Biochemist: The target is UPF0235 protein H7Z11_02255, from Leptolyngbyaceae.

Target sequence: MSILSVKVKPNARQQAMLYEDDGSLTVQLKASPVDGKANQELIQLLAEAFDVPKASVRIKTGSASKLKRIEIDR

Starting nanobody: QVQLQESGGGLVQAGGSLRLSCAASGYKYSFLRMGWYRQAPGKEREFVAAIALGGRTNYADSVKGRFTISRDNAKNTVYLQMNSLKPEDTAVYYCAARDVGEDYRDYWGQGTQVTVSS

In silico complex, binder last:
Amino acid sequence: MSILSVKVKPNARQQAMLYEDDGSLTVQLKASPVDGKANQELIQLLAEAFDVPKASVRIKTGSASKLKRIEIDR
Amino acid sequence: QVQLQESGGGLVQAGGSLRLSCAASGYKYSFLRMGWYRQAPGKEREFVAAIALGGRTNYADSVKGRFTISRDNAKNTVYLQMNSLKPEDTAVYYCAARDVGEDYRDYWGQGTQVTVSS
Repeated sequence: MSILSVKVKPNARQQAMLYEDDGSLTVQLKASPVDGKANQELIQLLAEAFDVPKASVRIKTGSASKLKRIEIDR
Repeated sequence: QVQLQESGGGLVQAGGSLRLSCAASGYKYSFLRMGWYRQAPGKEREFVAAIALGGRTNYADSVKGRFTISRDNAKNTVYLQMNSLKPEDTAVYYCAARDVGEDYRDYWGQGTQVTVSS
């Protein structure tokens, strides 16, 4: 189990990920933050990046915030 | 424009080692996957190794236990440590990268020659 610090940028023109020097991840999402759509897109991208099922990716804190703590079961 | 540049190729005797590097420029984000392919003259390009942004690695059976892939996400750089080299490893080695997103693109380097003499 890993905990990852993620900064989310919703409403972006393109999806992107950037690993920062401090080990945190910045993620651009196309979805708006409304009705959990950005959170759903985030979970999908992280699952792809870490090669795990979506169920293994959970938002632990910051569900309504751009700064999130993400749990990833490996 | 995104460019992948390989380095570290050369001539080495069988049993020797080489370390390949591939640095990306012109792309400010991290790639979803980076990896290595190789092509010997008259043969199809074949998969060698890949590493995902999250760190999971995959290897062709022919190189398992001898080659190690790693990446530096902050530098958008991937490495291939090649040990116990055999003449059959002789090929042009190409760096490849895939970006994030539904309209993803694959990028390829120009290749670096690895020649393993007996």

Structural biologist: All structures and outcomes here are computed predictions, with no binding measured.

Biochemist: The first round makes the substitution A52S in the binder's CDR2. What happens?

Structural biologist: The design is more likely to bind, by the model. Alanine only grazes target A49 and D51, whereas serine hydrogen-bonds to the A49 backbone and to D51, so a small hydroxyl seems to suit this spot. Binder D103 also gains a salt bridge with target K30. This becomes the template, the best design so far, on which further substitutions are made.

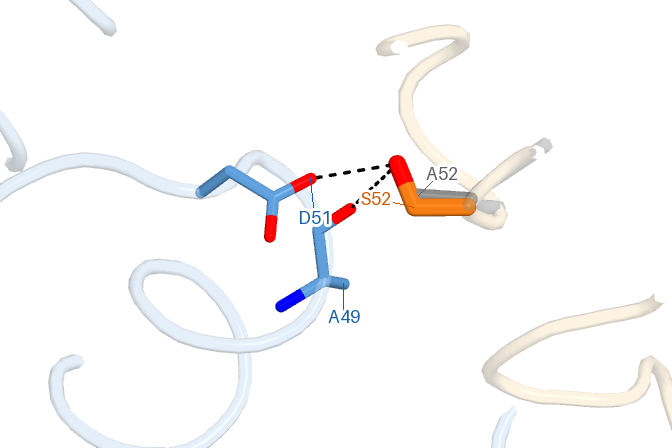
A52S, with the old side chain gray, the new one orange, and target A49 and D51 blue. In every panel, a dashed line is a polar contact in that particular model; the text counts only contacts that most of the models share.

Biochemist: What about Y29F, in CDR1?

Structural biologist: Predicted binding becomes less likely. Phenylalanine still rests against target A16 and Q28, but lacks the hydroxyl and loses tyrosine's hydrogen bond to Q28. That bond probably matters, and the template keeps Y29.

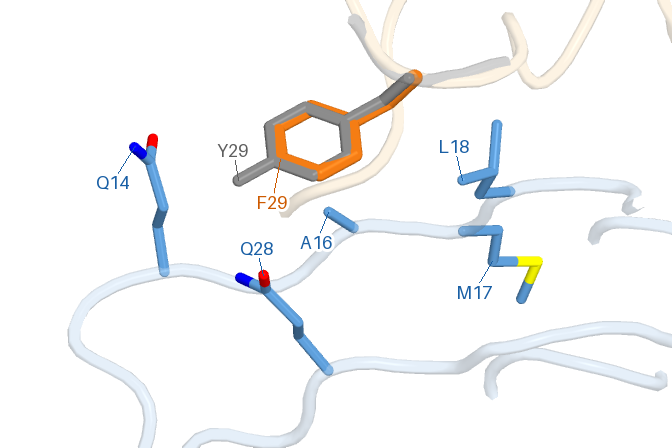
Y29F beside target A16 and Q28.

Biochemist: And L53M, in CDR2?

Structural biologist: The model rates it less likely to bind. Both side chains lie against target M17, Y19 and A49, but neighboring binder S52 loses its hydrogen bonds. The longer, more flexible methionine may nudge the loop out of position.

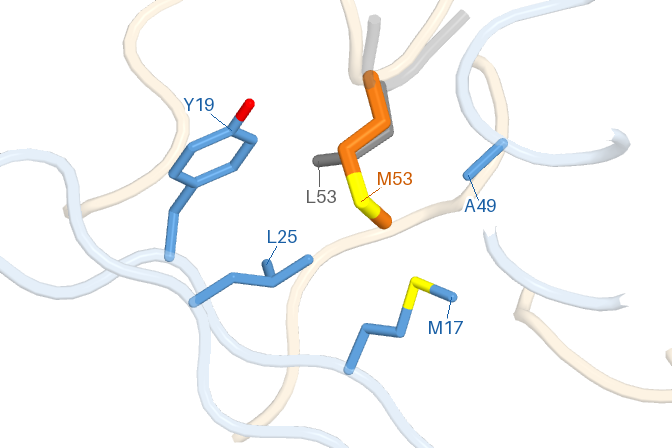
L53M with target M17, Y19 and A49.

Biochemist: How does G101P, in CDR3, fare?

Structural biologist: It is far less likely to bind, by the model. Glycine only brushes target Q15, while proline reaches L45 and E48, and binder E102 gains a salt bridge with target K30. However, binder Y29 loses its packing against target Q28, S52 its bond to target D51, and V100 its contact with target M17. Proline's rigid backbone may shift how the whole binder sits.

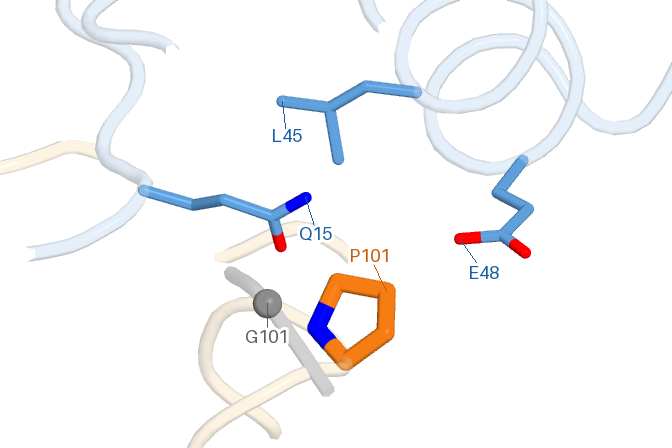
G101P near target Q15, L45 and E48.

Biochemist: And the pair V100F+G101P?

Structural biologist: Binding is again much less likely in the prediction. Phenylalanine covers the same target residues as valine, A16, M17 and L45, and proline meets target E48. Binder E102 gains contacts, but the S52 bond to target D51 and the D103 bridge to target K30 disappear. Proline alone does similar damage, so this says little about phenylalanine.

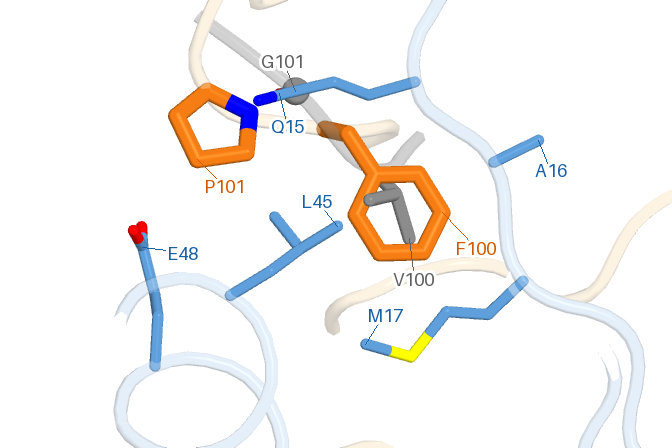
V100F+G101P with target A16, M17, L45 and E48.

Biochemist: What does Y29T do?

Structural biologist: It makes the design far less likely to bind, and the model cannot place the binder reliably, so there are no new contacts to read. Threonine is presumably too short to replace the ring against target A16 and Q28, or to carry its hydroxyl as far as Q28.

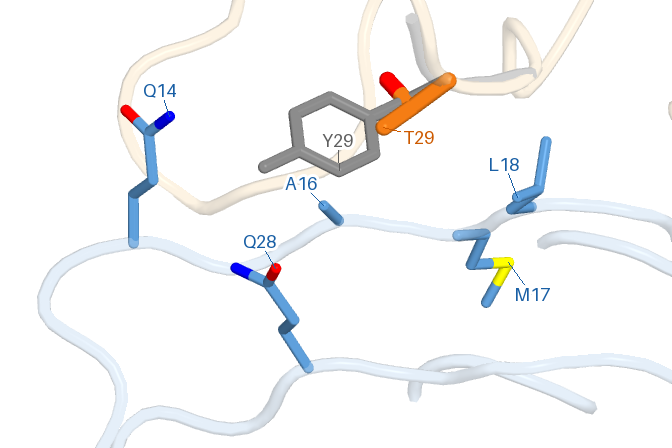
Y29T alongside target A16 and Q28.

Biochemist: Next is Y29M+R33Y+E102S, across CDR1 and CDR3.

Structural biologist: The predicted chance of binding falls sharply. Methionine touches target A16 and M17 but abandons Q28. Binder position 33 trades a glancing contact with target D51 for one with E48, and position 102 loses its backbone hydrogen bond to target Q15. Binder Y104 picks up target E48, but the S52 bond to D51 and the D103 salt bridge go. Losing Y29 plausibly contributes, though its share is unclear.

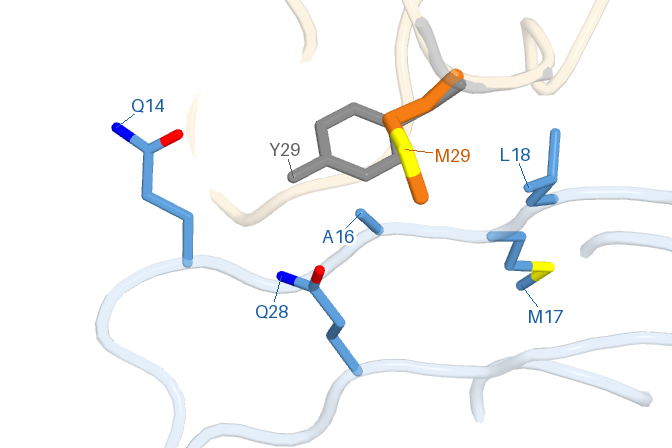
Y29M with target A16, M17 and Q28.

Biochemist: What about S30Y+L32K+R56Q, in CDR1 and CDR2?

Structural biologist: That design is far less likely to bind, by the model, which finds no dependable arrangement for it. In the template, binder S30 hydrogen-bonds to the backbone of target M17 and Y19, L32 leans on the target helix at E48 and A49, and R56 holds target D51. A bulky ring against the strand or a charge against the helix could each be disruptive, but the effects can't be separated.

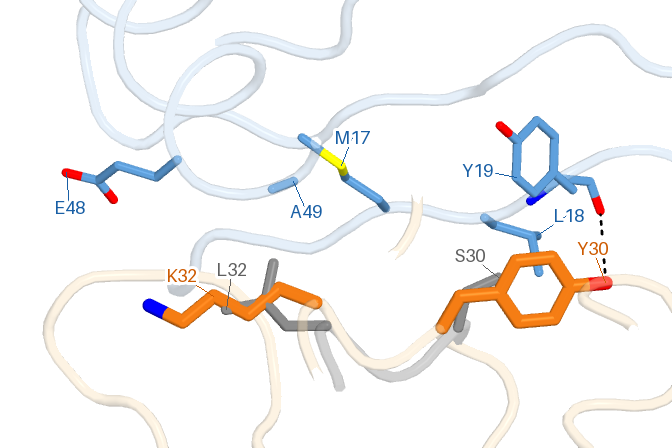
S30Y+L32K near target M17, Y19, E48 and A49.

Biochemist: And L53I+V100N?

Structural biologist: By the model, binding is much less likely. Isoleucine keeps leucine's partners, but asparagine retains only target A16, giving up M17 and L45. A polar amide probably suits that greasy patch poorly. Binder R56 gains a salt bridge with target D51, while S52 loses its hydrogen bonds and L32 loses target A49. As with L53M, a change at 53 may unsettle its neighbor.

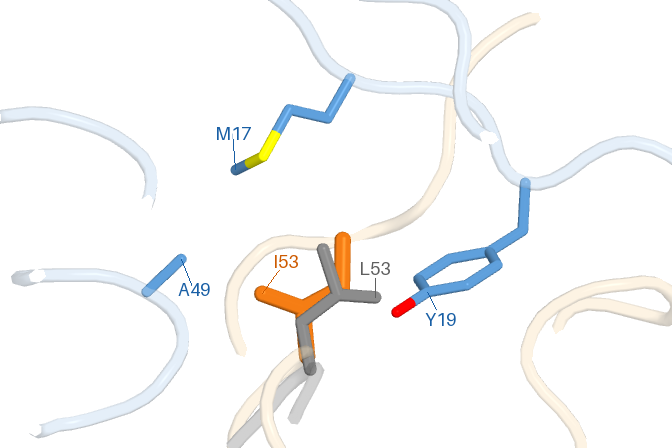
L53I beside target M17, Y19 and A49.

Biochemist: What comes of G54K+R56L+V100A?

Structural biologist: A design far less likely to bind, with no trustworthy modelled complex. The backbone of binder G54 normally hydrogen-bonds to target A49 and R74, an approach that may leave no room for lysine. Leucine at 56 offers target D51 no polar side chain, and alanine at 100 has less surface to bury. Any of these could be responsible.

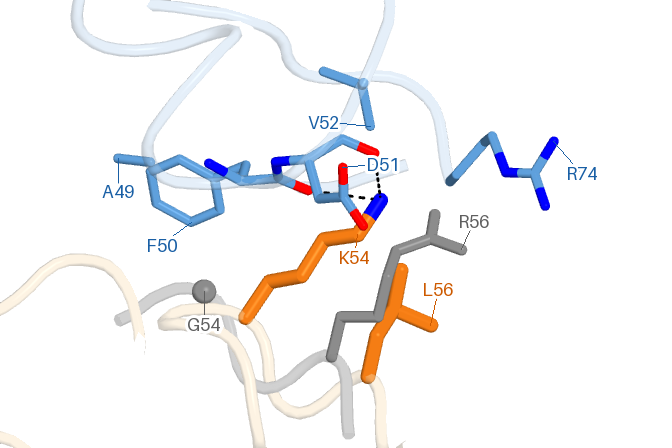
G54K+R56L with target A49, D51 and R74.

Biochemist: How about G101Q+E102D, in CDR3?

Structural biologist: It comes out less likely to bind in the model. Glutamine hydrogen-bonds to target Q14, and aspartate forms a salt bridge with target K30 in place of the old backbone bond to Q15. But binder D103 loses its own bridge to K30, Y29 its packing against target Q28, and S52 its bond to target D51. The new contacts apparently don't repay those losses.

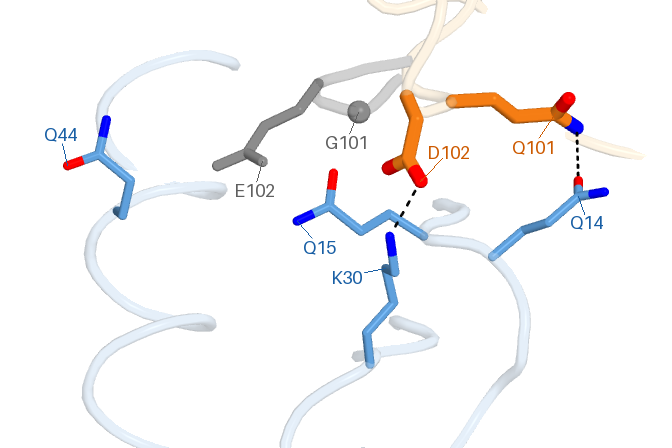
G101Q+E102D near target Q14, Q15 and K30.

Biochemist: And S30N+V100F, in CDR1 and CDR3?

Structural biologist: The model finds this more likely to bind. Asparagine preserves serine's bonds to the backbone of target M17 and Y19 and adds contact with L18. Phenylalanine keeps target M17 and exchanges A16 and L45 for Q15 and A49. Binder Y104 engages target E48, although the E102 bond to Q15 and the D103 salt bridge lapse. Fuller packing may explain the gain, but neither substitution can take sole credit. Both join A52S in the template.

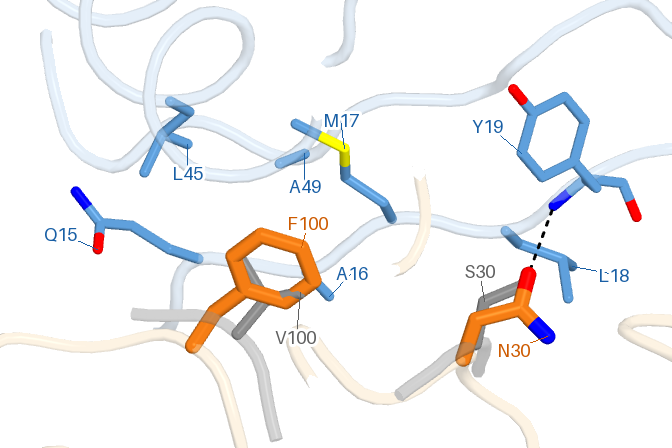
S30N+V100F with target Q15, M17, L18, Y19 and A49.

Biochemist: On that template, what does R56S+G101P give?

Structural biologist: A much lower predicted likelihood of binding. Arginine bonds to the backbone of target D51, and serine still touches and hydrogen-bonds to that residue. In this template, binder G101 makes a backbone hydrogen bond to target Q15, which disappears with proline. Binder F100 also loses target A49, and Y104 its packing against target E48. Proline is the likelier culprit, given the earlier rounds.

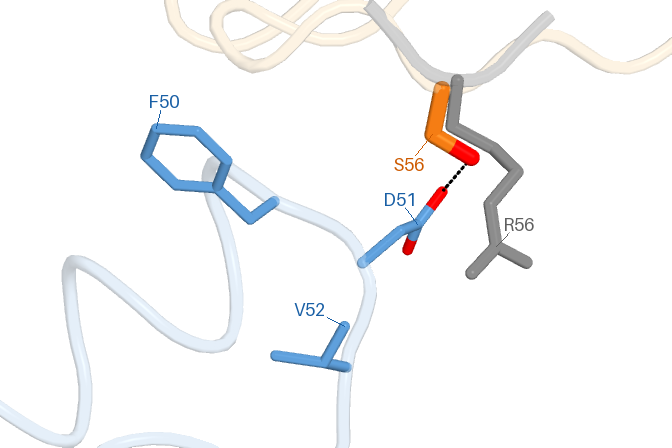
R56S beside target F50, D51 and V52.

Biochemist: And S52A+G101P?

Structural biologist: Less likely to bind, the model says. Returning to alanine removes the hydrogen bonds to target A49 and D51, and proline swaps the bond to target Q15 for contact with L45. Binder Y104 lets go of target E48 too. Both substitutions sacrifice polar contacts, which probably accounts for the decline.

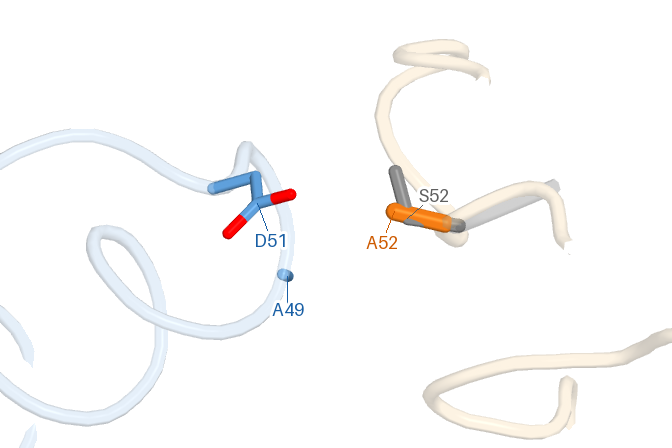
S52A with target A49 and D51.

Biochemist: What about G101P+Y104G?

Structural biologist: Modelled binding is less likely here too. Proline again forfeits the bond to target Q15, this time settling against E48. Glycine at 104 removes the ring that touches and hydrogen-bonds to that glutamate, and binder F100 shifts from target A49 to A16. This round alone can't divide the cost.

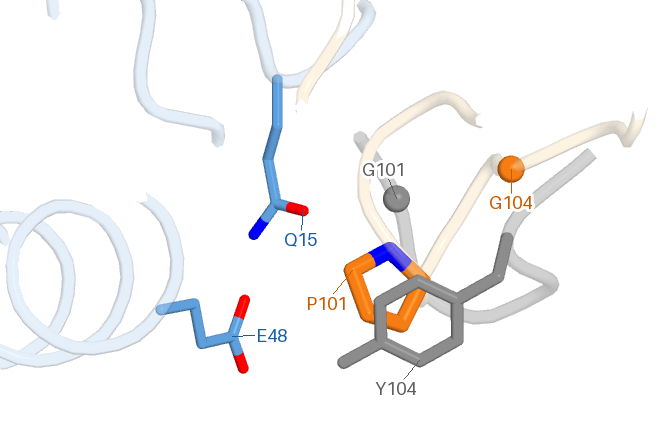
G101P+Y104G near target Q15 and E48.

Biochemist: And G101P by itself on this template?

Structural biologist: It is less likely to bind, by the model. Proline contacts target L45 and E48 but loses the Q15 bond, while binder S52 loses its bond to target D51 and F100 its contact with target A49. Proline therefore hurts on both templates. Since the glutamine variant also falls behind, the loop may need glycine's small size or backbone freedom.

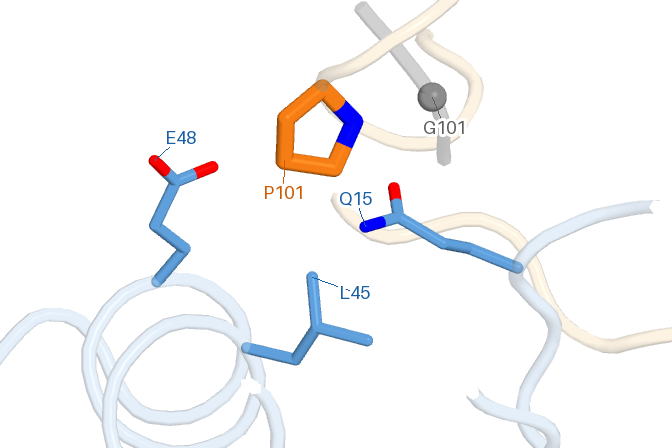
G101P alongside target Q15, L45 and E48.

Biochemist: How does R56S+D99E+Y104G fare?

Structural biologist: Predicted binding becomes more likely. Serine stays against target D51, with a hydrogen bond replacing arginine's bond to its backbone. Neither acid at 99 makes lasting contact, and glycine at 104 gives up target E48, suggesting that contact is dispensable. Binder D103 regains its salt bridge with target K30 and F100 adds target A16, though L53 loses target A49. CDR3 may settle better, but the contacts don't identify which substitution helps. All three enter the template.

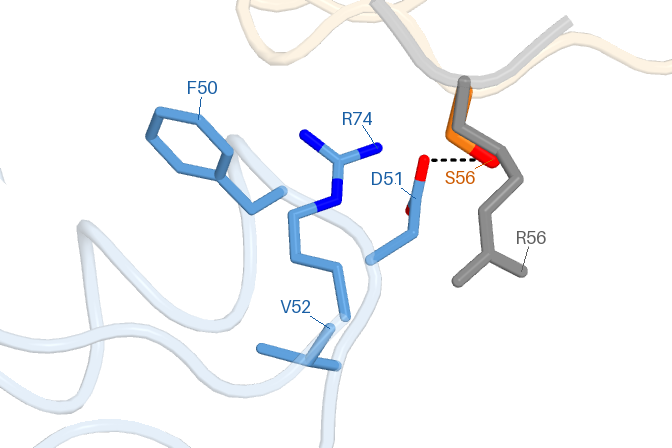
R56S with target F50, D51 and R74.

Biochemist: What does F100I do?

Structural biologist: It leaves the design about as likely to bind, by the model. Isoleucine keeps target Q15, A16 and M17 but misses A49, which binder L53 picks up. Binder E102 gains a backbone bond to target Q15, while S52 loses its bond to target D51. Hydrophobic bulk seems sufficient here without an aromatic ring. The template retains F100.

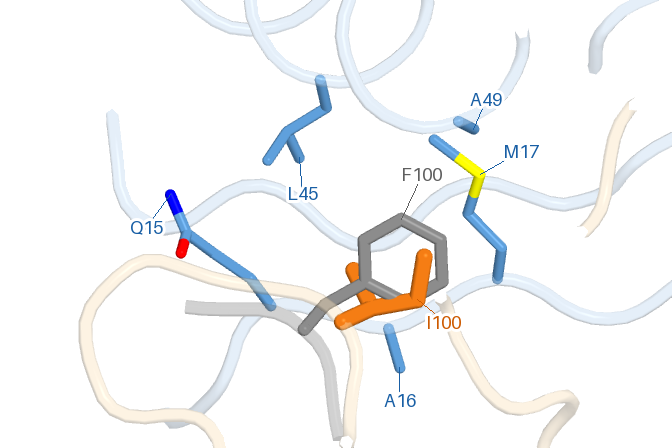
F100I beside target Q15, A16, M17 and A49.

Biochemist: And N30A+S56R?

Structural biologist: The model makes binding far less likely. Alanine keeps the backbone pairing with target M17 but loses the L18 contact and the bond to Y19. Arginine returns to the backbone of target D51, while binder L32 and S52 lose their hold on target A49. Earlier templates tolerate arginine, so I suspect the missing polar side chain at 30, though it isn't isolated.

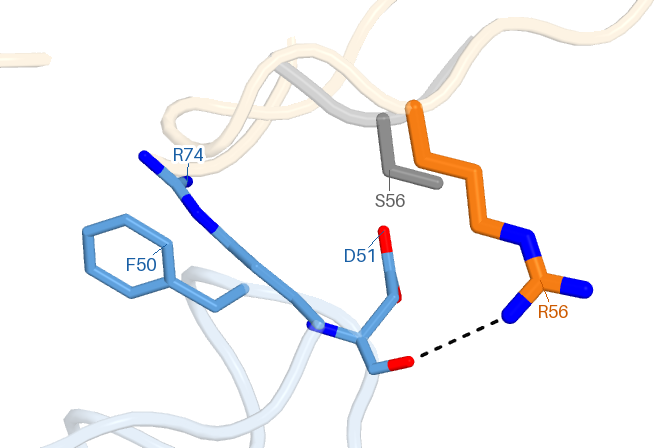
S56R near target F50, D51 and R74.

Biochemist: Which design is best overall?

Structural biologist: The one carrying S30N+A52S+R56S+D99E+V100F+Y104G. By the model, it is far more likely to bind than the starting nanobody, and its interface is confidently predicted.

Final sequence: QVQLQESGGGLVQAGGSLRLSCAASGYKYNFLRMGWYRQAPGKEREFVAAISLGGSTNYADSVKGRFTISRDNAKNTVYLQMNSLKPEDTAVYYCAAREFGEDGRDYWGQGTQVTVSS

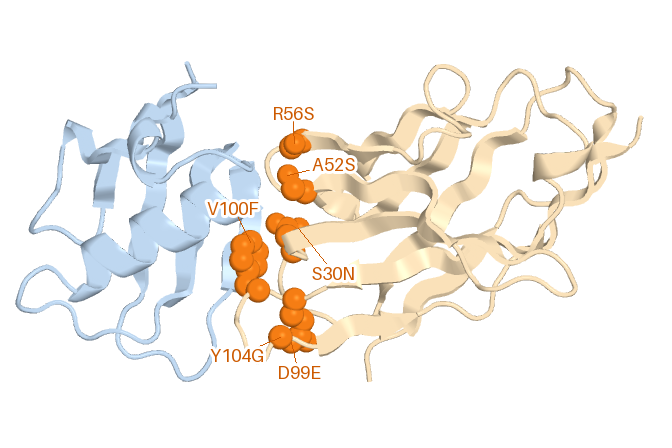
The final complex, with the target pale blue, the binder pale orange, and side chains that differ from the start as orange spheres.

Biochemist: So what does this target want from a binder?

Structural biologist: Along the target's strands, the predictions favor tyrosine at binder position 29, offering both ring and hydroxyl to target Q28, and a compact polar residue such as asparagine at 30, bonding to the backbone of target M17 and Y19. Around target M17 they favor hydrophobic side chains: leucine at binder 53, and phenylalanine or isoleucine at 100.

Where the target helix ends, they favor small hydroxyls facing target D51: serine at binder 52 and, less certainly, at 56. The best design also keeps binder L32 and G54 against target A49, with salt bridges from binder R33 to target D51 and from binder D103 to target K30, though none of these is tested alone.

They disfavor replacing binder Y29, putting proline in place of G101 and, judging only from combined substitutions, making position 100 small or polar. New contacts seldom improve the prediction when they cost the hydrogen bonds of binder S52.